# Mutations in a minibinder against a phage head-tail adapter protein

A strand threonine lies at the heart of this site on the phage head-tail adapter protein from Bacillota, offering hydrogen bonds through both its side chain and its backbone. A 75-residue helical minibinder covers it and the neighboring loops, mainly with helices 2 and 3.

Target sequence: MPIYNDGLFEVFEIIEDDSVQANTSLQSKDISMTYQELGISDRLRSDLDSHDIDIQLKIRVPYVKGFIDSMSVLKIDEHYYKVYNIYHFVDSNGFKQSDITLVNWEGEYDEENGFCQCIK

Starting binder: SNFLLEDLTKEQIHRVFNIMYKQAQKYSGGDEDKYQRAFFIGQRAMKKHAKKVKRLAKAGDWDAIAEFFDKVINQ

Structure prediction before any mutation:
Amino acid sequence: MPIYNDGLFEVFEIIEDDSVQANTSLQSKDISMTYQELGISDRLRSDLDSHDIDIQLKIRVPYVKGFIDSMSVLKIDEHYYKVYNIYHFVDSNGFKQSDITLVNWEGEYDEENGFCQCIK
Amino acid sequence: SNFLLEDLTKEQIHRVFNIMYKQAQKYSGGDEDKYQRAFFIGQRAMKKHAKKVKRLAKAGDWDAIAEFFDKVINQ
């Protein structure tokens, strides 16, 4: 079985209200997971930069289909990351895993008030 | 949000989670729905019994933690 020892994240989901302003907020899904950090090669980083994709982190976790999707936000330490891409697979030993590509989340989350204020 | 297992070191937290993953995988037998249910049960059990899990992890009693997850998942 793979070991996930490079860090811990908390899972949030983006909630939009029905107001005319379409305000957004984050709500904790009360799910935490450890992860393995994956490398991003200089070649891959250069290719992504040429397409204006600012990948911050790529991680590997146990299979998370149904827990985490493209609308999820992951909190690692004091930083919030938007899921850019998620890839579900079975490794060569038969273990199901997920690779998650993360970008900076441009919104702000106020943990004291439980609201998200997106920069429009 | 409340940080789970806040009094533990990073290494202790990682080990608790990886033990839970192993027990969830064992219960699932490769079934996706069983794995998701077992993972969710394990998460809730850690939160509900955080004091016990922290005590066992601080003592390094990893077999007791594995037994804890086995019991809550296989009920």
């Amino acid at each position: 079985m793979p070991i996930y020892n490079d860090g811990l994240f908390e899972v949030f989901e983006i909630i939009e209200d029905d107001s005319v302003q379409a305000n957004t907020s984050l709500q904790s899904k009360d799910i935490s997971m450890t992860y393995q950090e994956l490398g991003i090669s200089d070649r891959l980083r250069s290719d992504l930069d040429s397409h204006d994709i600012d990948i911050q982190l790529k991680i590997r976790v146990p299979y998370v289909k149904g827990f985490i999707d493209s609308m999820s936000v992951l909190k690692i330490d004091e930083h919030y990351y938007k899921v850019y891409n998620i890839y579900h697979f079975v490794d060569s030993n038969g273990f199901k895993q997920s690779d998650i590509t993360l970008v900076n989340w441009e919104g702000e989350y106020d943990e004291e008030n439980g609201f998200c204020q997106c920069i429009k | 949000s409340n940080f789970l297992l806040e009094d533990l070191t990073k290494e202790q937290i990682h080990r608790v989670f990886n033990i839970m993953y192993k027990q969830a995988q064992k219960y699932s037998g490769g079934d996706e729905d069983k794995y998701q249910r077992a993972f969710f049960i394990g998460q809730r059990a850690m939160k509900k019994h955080a004091k016990k899990v922290k005590r066992l992890a601080k003592a390094g009693d990893w077999d007791a933690i594995a037994e804890f997850f086995d019991k809550v998942i296989n009920q």

All structures and binding changes here are computational predictions, not experimental observations. Each mutant is made from and compared with the parent, the best design so far. Mutations are always in the binder, and target residues are marked as such.

## F17→V + Y21→I

On helix 2, F17 rests against target L8, S32, M33 and T34, while Y21 meets target M1, Y4 and P62 and hydrogen-bonds to target T34. The mutant is a far poorer predicted binder, so the parent stays. No reliable pose emerges. The smaller, branched side chains probably cannot fill the space the rings occupy, though their effects are not separated.

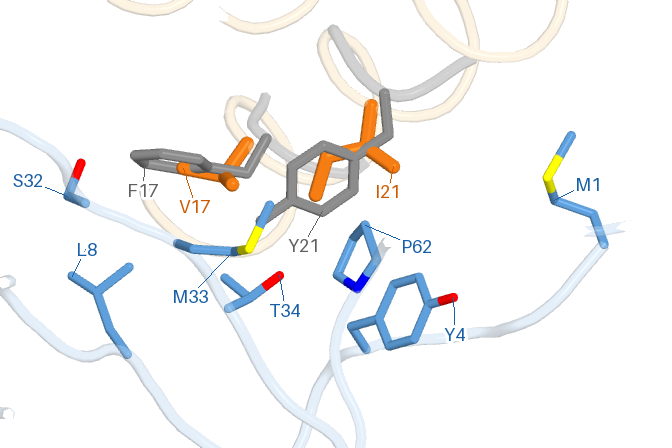
F17→V + Y21→I near target Y4, L8, T34 and P62, with old side chains gray, new ones orange and target residues blue. In every panel, a dashed line is a polar contact in that particular model; the description keeps to bonds found in a majority of the models.

## E32→I + Q43→E

On helix 3, E32 hydrogen-bonds to target Y63 and forms a salt bridge with target K96; Q43 bonds to the backbone of target S32. This pair underperforms in silico. I32 touches the same neighbors without either polar link, while E43 retains a backbone bond. The lost salt bridge may be responsible, as may the new charge at 43.

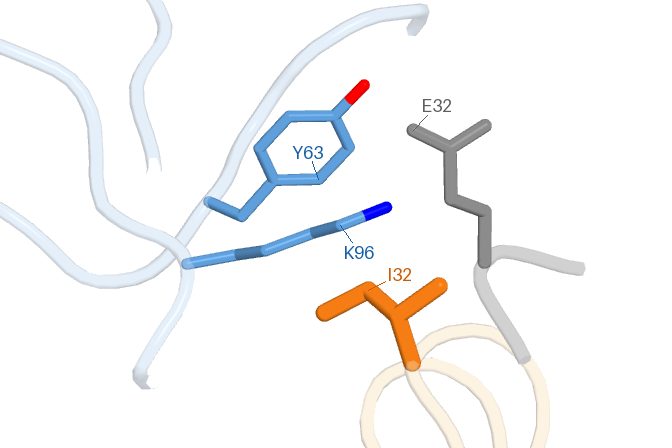
E32→I beside target Y63 and K96.

## N18→T + Q43→T

N18, on helix 2, touches target I3 and hydrogen-bonds to target N5 and the target's Y4 backbone. Q43 bonds to the target's S32 backbone. The result is a poorer predicted binder. T18 only grazes target M1, and T43 leans on target I31. Threonine seems too short to make the original bonds.

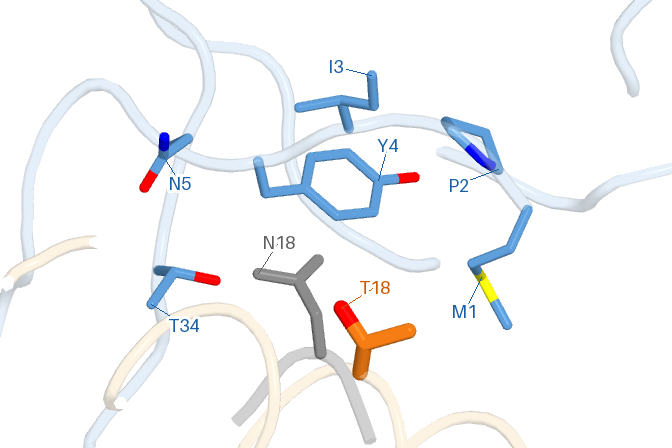
N18→T with target M1, I3, Y4 and N5.

## F17→L + E32→R

F17 covers target L8 and S32 through T34, and E32 pairs with target K96. In silico, the mutant underperforms badly. Its placement is too uncertain to assign contacts. Plausibly, leucine misses the ring's broad packing and arginine is repelled by the lysine.

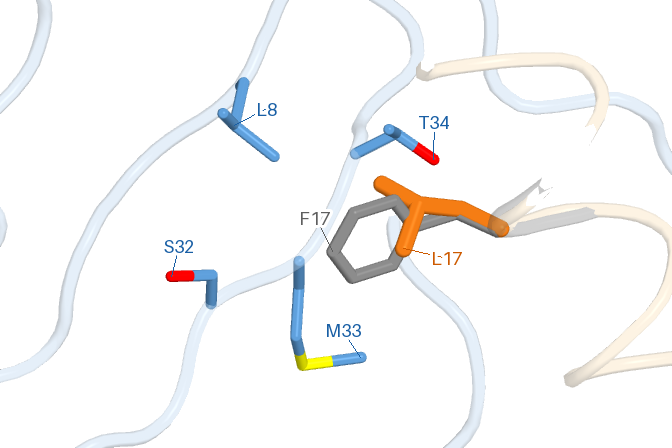
F17→L, laid onto the parent's pose, with target L8, S32, M33 and T34.

## F17→Y + Q36→K

F17 lies on the target's strands, while Q36, on helix 3, touches target F67 and bonds to the backbone of target K65. Predicted binding is about unchanged, and the parent is retained. Both new residues reproduce the old contacts, suggesting that the ring at 17 has room for a hydroxyl.

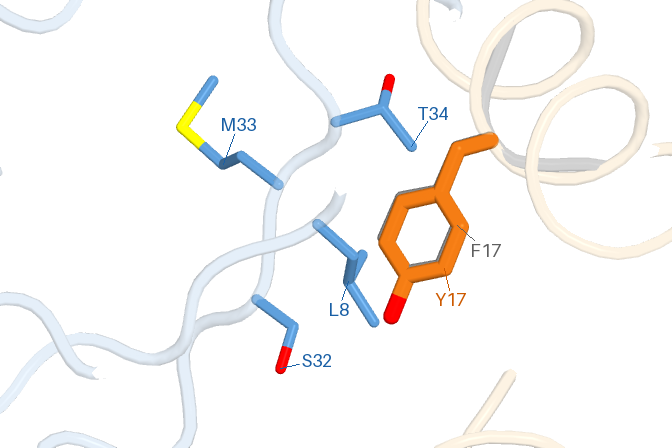
F17→Y against target L8, S32, M33 and T34.

## F3→Q + Q43→R

F3, on helix 1, contacts target L8, and Q43 reaches the target's S32 backbone. The mutant underperforms the parent in silico. With no dependable pose, the cause is unclear; lost nonpolar contact at 3 and extra bulk at 43 are both candidates.

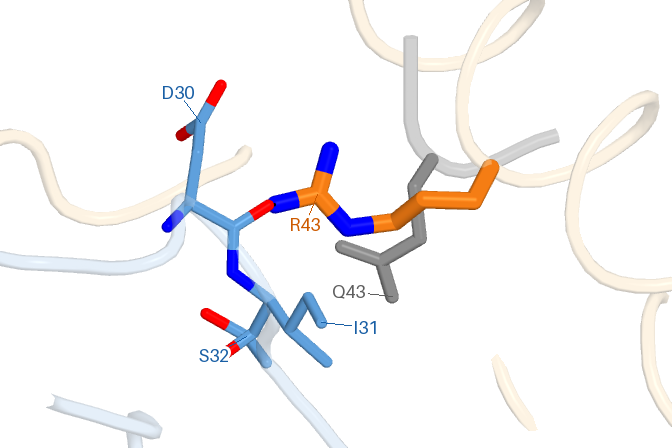
Q43→R near target D30, I31 and S32.

## Q36→T + F40→L

Q36 engages the target loop at K65 and F67, whereas F40, a turn further along helix 3, has no stable partner. This mutant is a far better predicted binder and becomes the parent.

T36 keeps the backbone bond and nestles against target V64, K65 and F67, and L40 also meets target F67. Binder D33 gains a salt bridge to target K65, while binder Y35 and F39 reach target P62 and V64, respectively. Hydrogen bonds from N18 to target N5 and from E32 to target Y63 disappear. Together, the smaller side chains may let helix 3 sit more snugly on the loop.

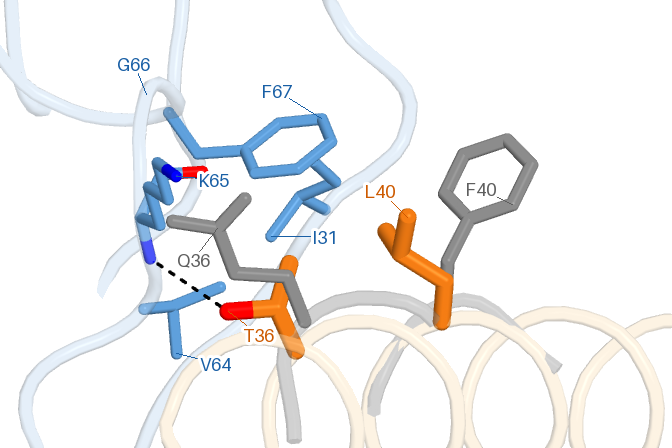
Q36→T + F40→L with target V64, K65 and F67.

## N18→I + K47→N

N18 touches target I3 and Y4 and bonds to the latter's backbone; K47, on helix 3, forms a salt bridge with target D30. A much poorer predicted binder results. I18 keeps only packing against target Y4, and N47 scarcely reaches target D30. Losing both polar links may explain the drop.

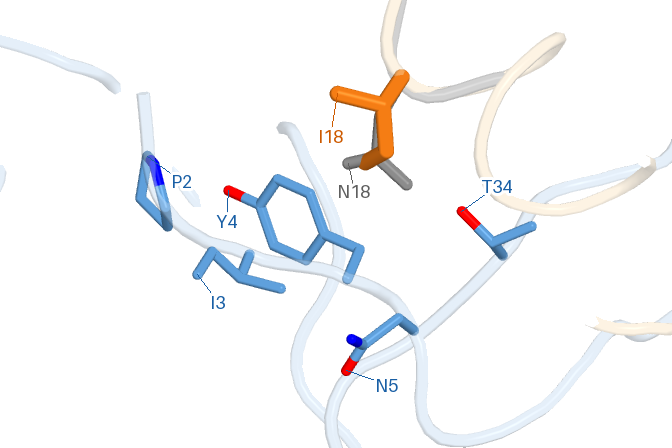
N18→I beside target I3, Y4 and N5.

## K22→H + K47→A

K22, on helix 2, lies against target M1, and K47 pairs with target D30. The mutant roughly matches the parent in silico and is not kept. H22 merely brushes target M1, and A47 has no lasting contact, so these peripheral interactions appear dispensable.

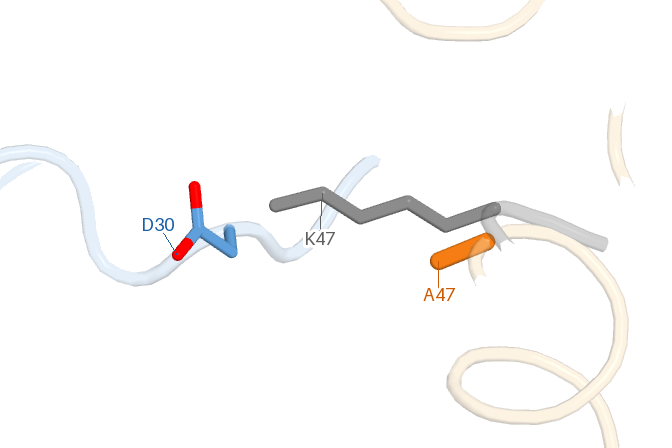
K47→A and target D30.

## F3→R + L40→A

F3 and L40 make nonpolar contact with target L8 and F67, respectively. Their replacement gives a poorer predicted binder. Neither new residue holds a contact, although E32 regains its bond to target Y63. Uncovering either hydrophobic spot could account for the loss.

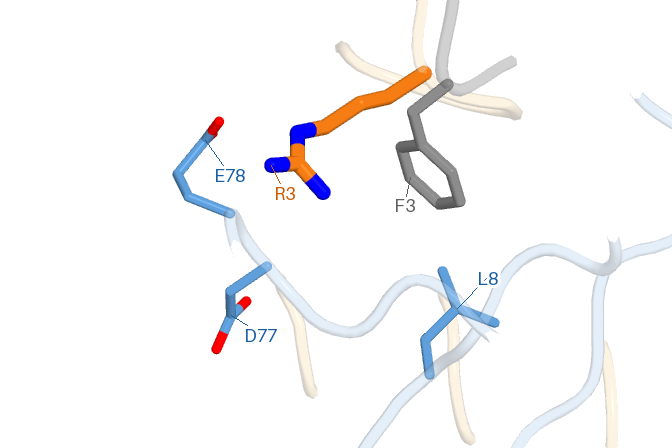
F3→R with target L8, D77 and E78.

## E32→I + F39→L

E32 touches target Y63 and pairs with target K96. F39, in the middle of helix 3, sits among target I31, M33 and V64. The mutant underperforms by a wide margin in silico. L39 leaves that patch for target F67, I32 cannot form the salt bridge, and binder D33 and T36 lose their polar links to target K65. The mutations seem to unsettle this whole stretch of helix.

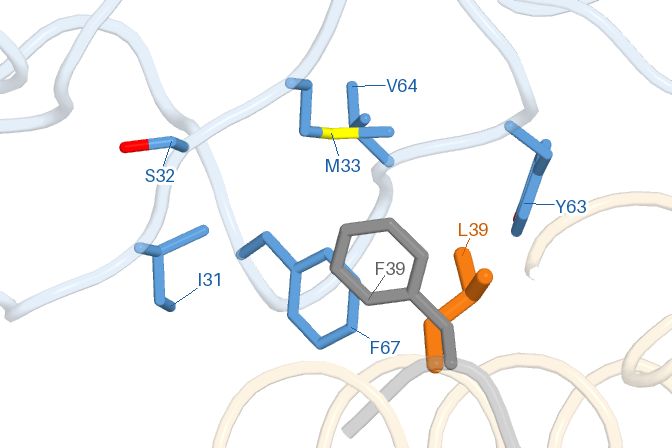
F39→L among target I31, M33, V64 and F67.

## L5→E + E32→D

L5, on helix 1, has no consistent contact, while E32 meets target Y63 and K96. This combination outperforms the parent in silico and replaces it.

D32 preserves the salt bridge and also touches target K65, and the backbone of binder G30 bonds to target K96. Binder E5 and N2 take over from F3 on target L8, with N2 also bonding to target S32. The shorter acid may draw the binder closer, though the rearranged N-terminus could contribute too.

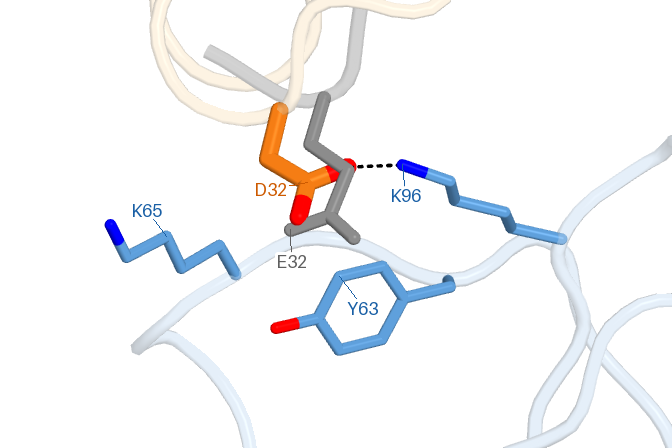
E32→D with target Y63, K65 and K96.

## E5→L + Y35→F

E5 touches target L8, and Y35, on helix 3, rests on target P62 and V64. Predicted binding hardly moves, so the parent stands. F35 adds target F95, and F3 returns to target L8, but L5 makes no regular contact and the bonds from binder N2 and G30 vanish. Gains and losses may cancel.

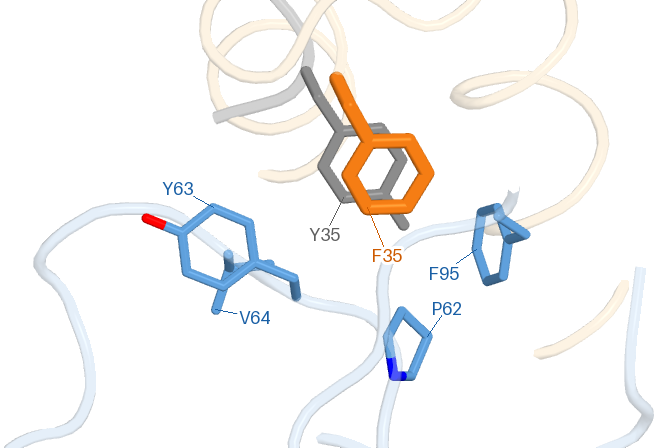
Y35→F near target P62, V64 and F95.

## T36→L + Q43→I

T36 and Q43 touch target V64 and I31 and bond to the target backbone at K65 and S32, respectively. The mutant is a far poorer predicted binder. L36 shifts to target G66 and F67, I43 stays on target I31, and both backbone bonds go, as does binder D33's salt bridge. Nonpolar packing alone apparently cannot replace these links.

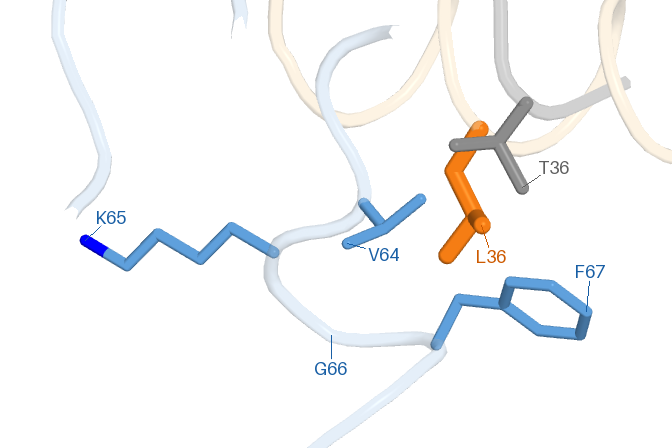
T36→L beside target V64, K65, G66 and F67.

## I13→S + D32→P

I13, on helix 2, just skims target L8; D32 contacts target Y63, K65 and K96. In silico, this mutant greatly underperforms. S13 has no persistent contact, P32 touches target Y63 and K96 without a salt bridge, and binder N2 and G30 lose their bonds. Besides removing a charge, the mutations may disturb the binder's own fold.

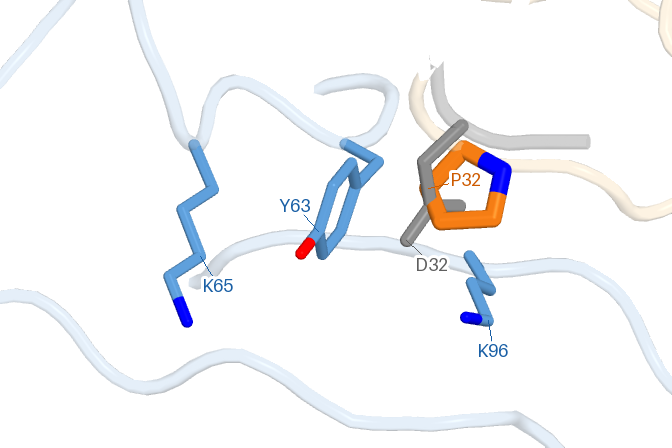
D32→P with target Y63, K65 and K96.

## N18→E + F39→Y

N18 engages target I3 and Y4, and F39 covers target I31, M33 and V64. The mutant is a comparable predicted binder and is not carried forward. E18 loses contact, but Y39 bonds to the target's S32 backbone while touching target M33, V64 and F67. Binder K10 gains a bond to the target's D6 backbone, and E5 approaches the like-charged target D77. The new bonds may offset the losses.

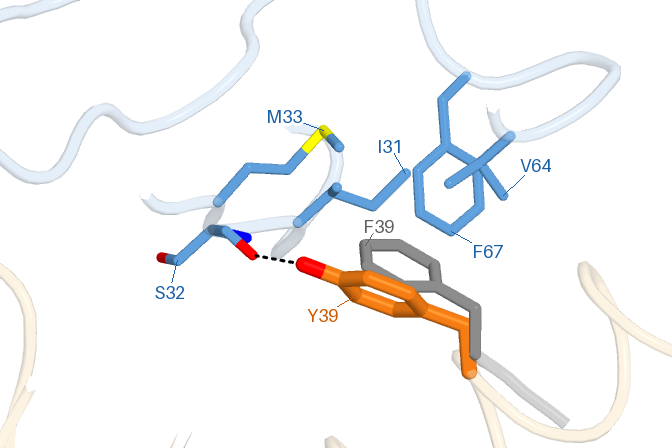
F39→Y among target S32, M33, V64 and F67.

## The final design and what the target favors

The best design carries L5→E + E32→D + Q36→T + F40→L and is a far better predicted binder than the start.

Final binder: SNFLEEDLTKEQIHRVFNIMYKQAQKYSGGDDDKYTRAFLIGQRAMKKHAKKVKRLAKAGDWDAIAEFFDKVINQ

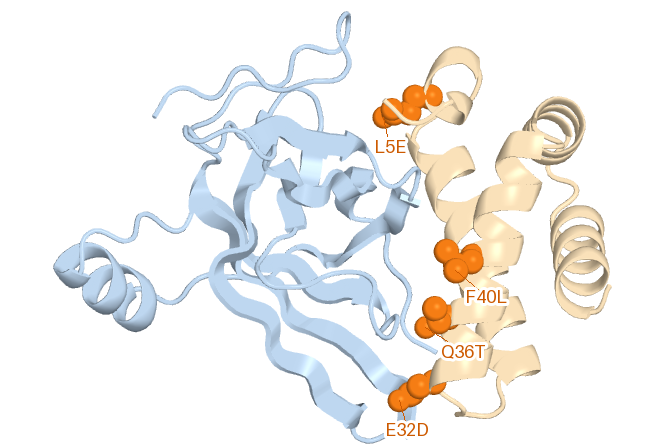
The final complex, with the target pale blue, the binder pale orange and side chains that differ from the start as orange spheres.

Because the mutations come in pairs, preferences at single positions are inferences. On helix 2, the predictions favor aromatic rings: phenylalanine or tyrosine at 17 over the target's strands, and tyrosine at 21 bonded to target T34. Asparagine suits 18, although glutamate is tolerated alongside Y39.

On helix 3, they favor an acid at 32, aspartate in the best design, facing target K96, and an aromatic ring at 39 on target M33 and V64. Positions 36 and 43 do best with side chains that hydrogen-bond to the target backbone: threonine at 36, combined with leucine at 40 against target F67, and glutamine at 43. Binder positions 22, 35 and 47 appear to allow some variation.

The predictions disfavor combinations that put aliphatic residues in place of the rings at 17, 21 or 39, remove the negative charge at 32, trade the backbone bonds at 36 and 43 for nonpolar bulk, or uncover target L8 and F67.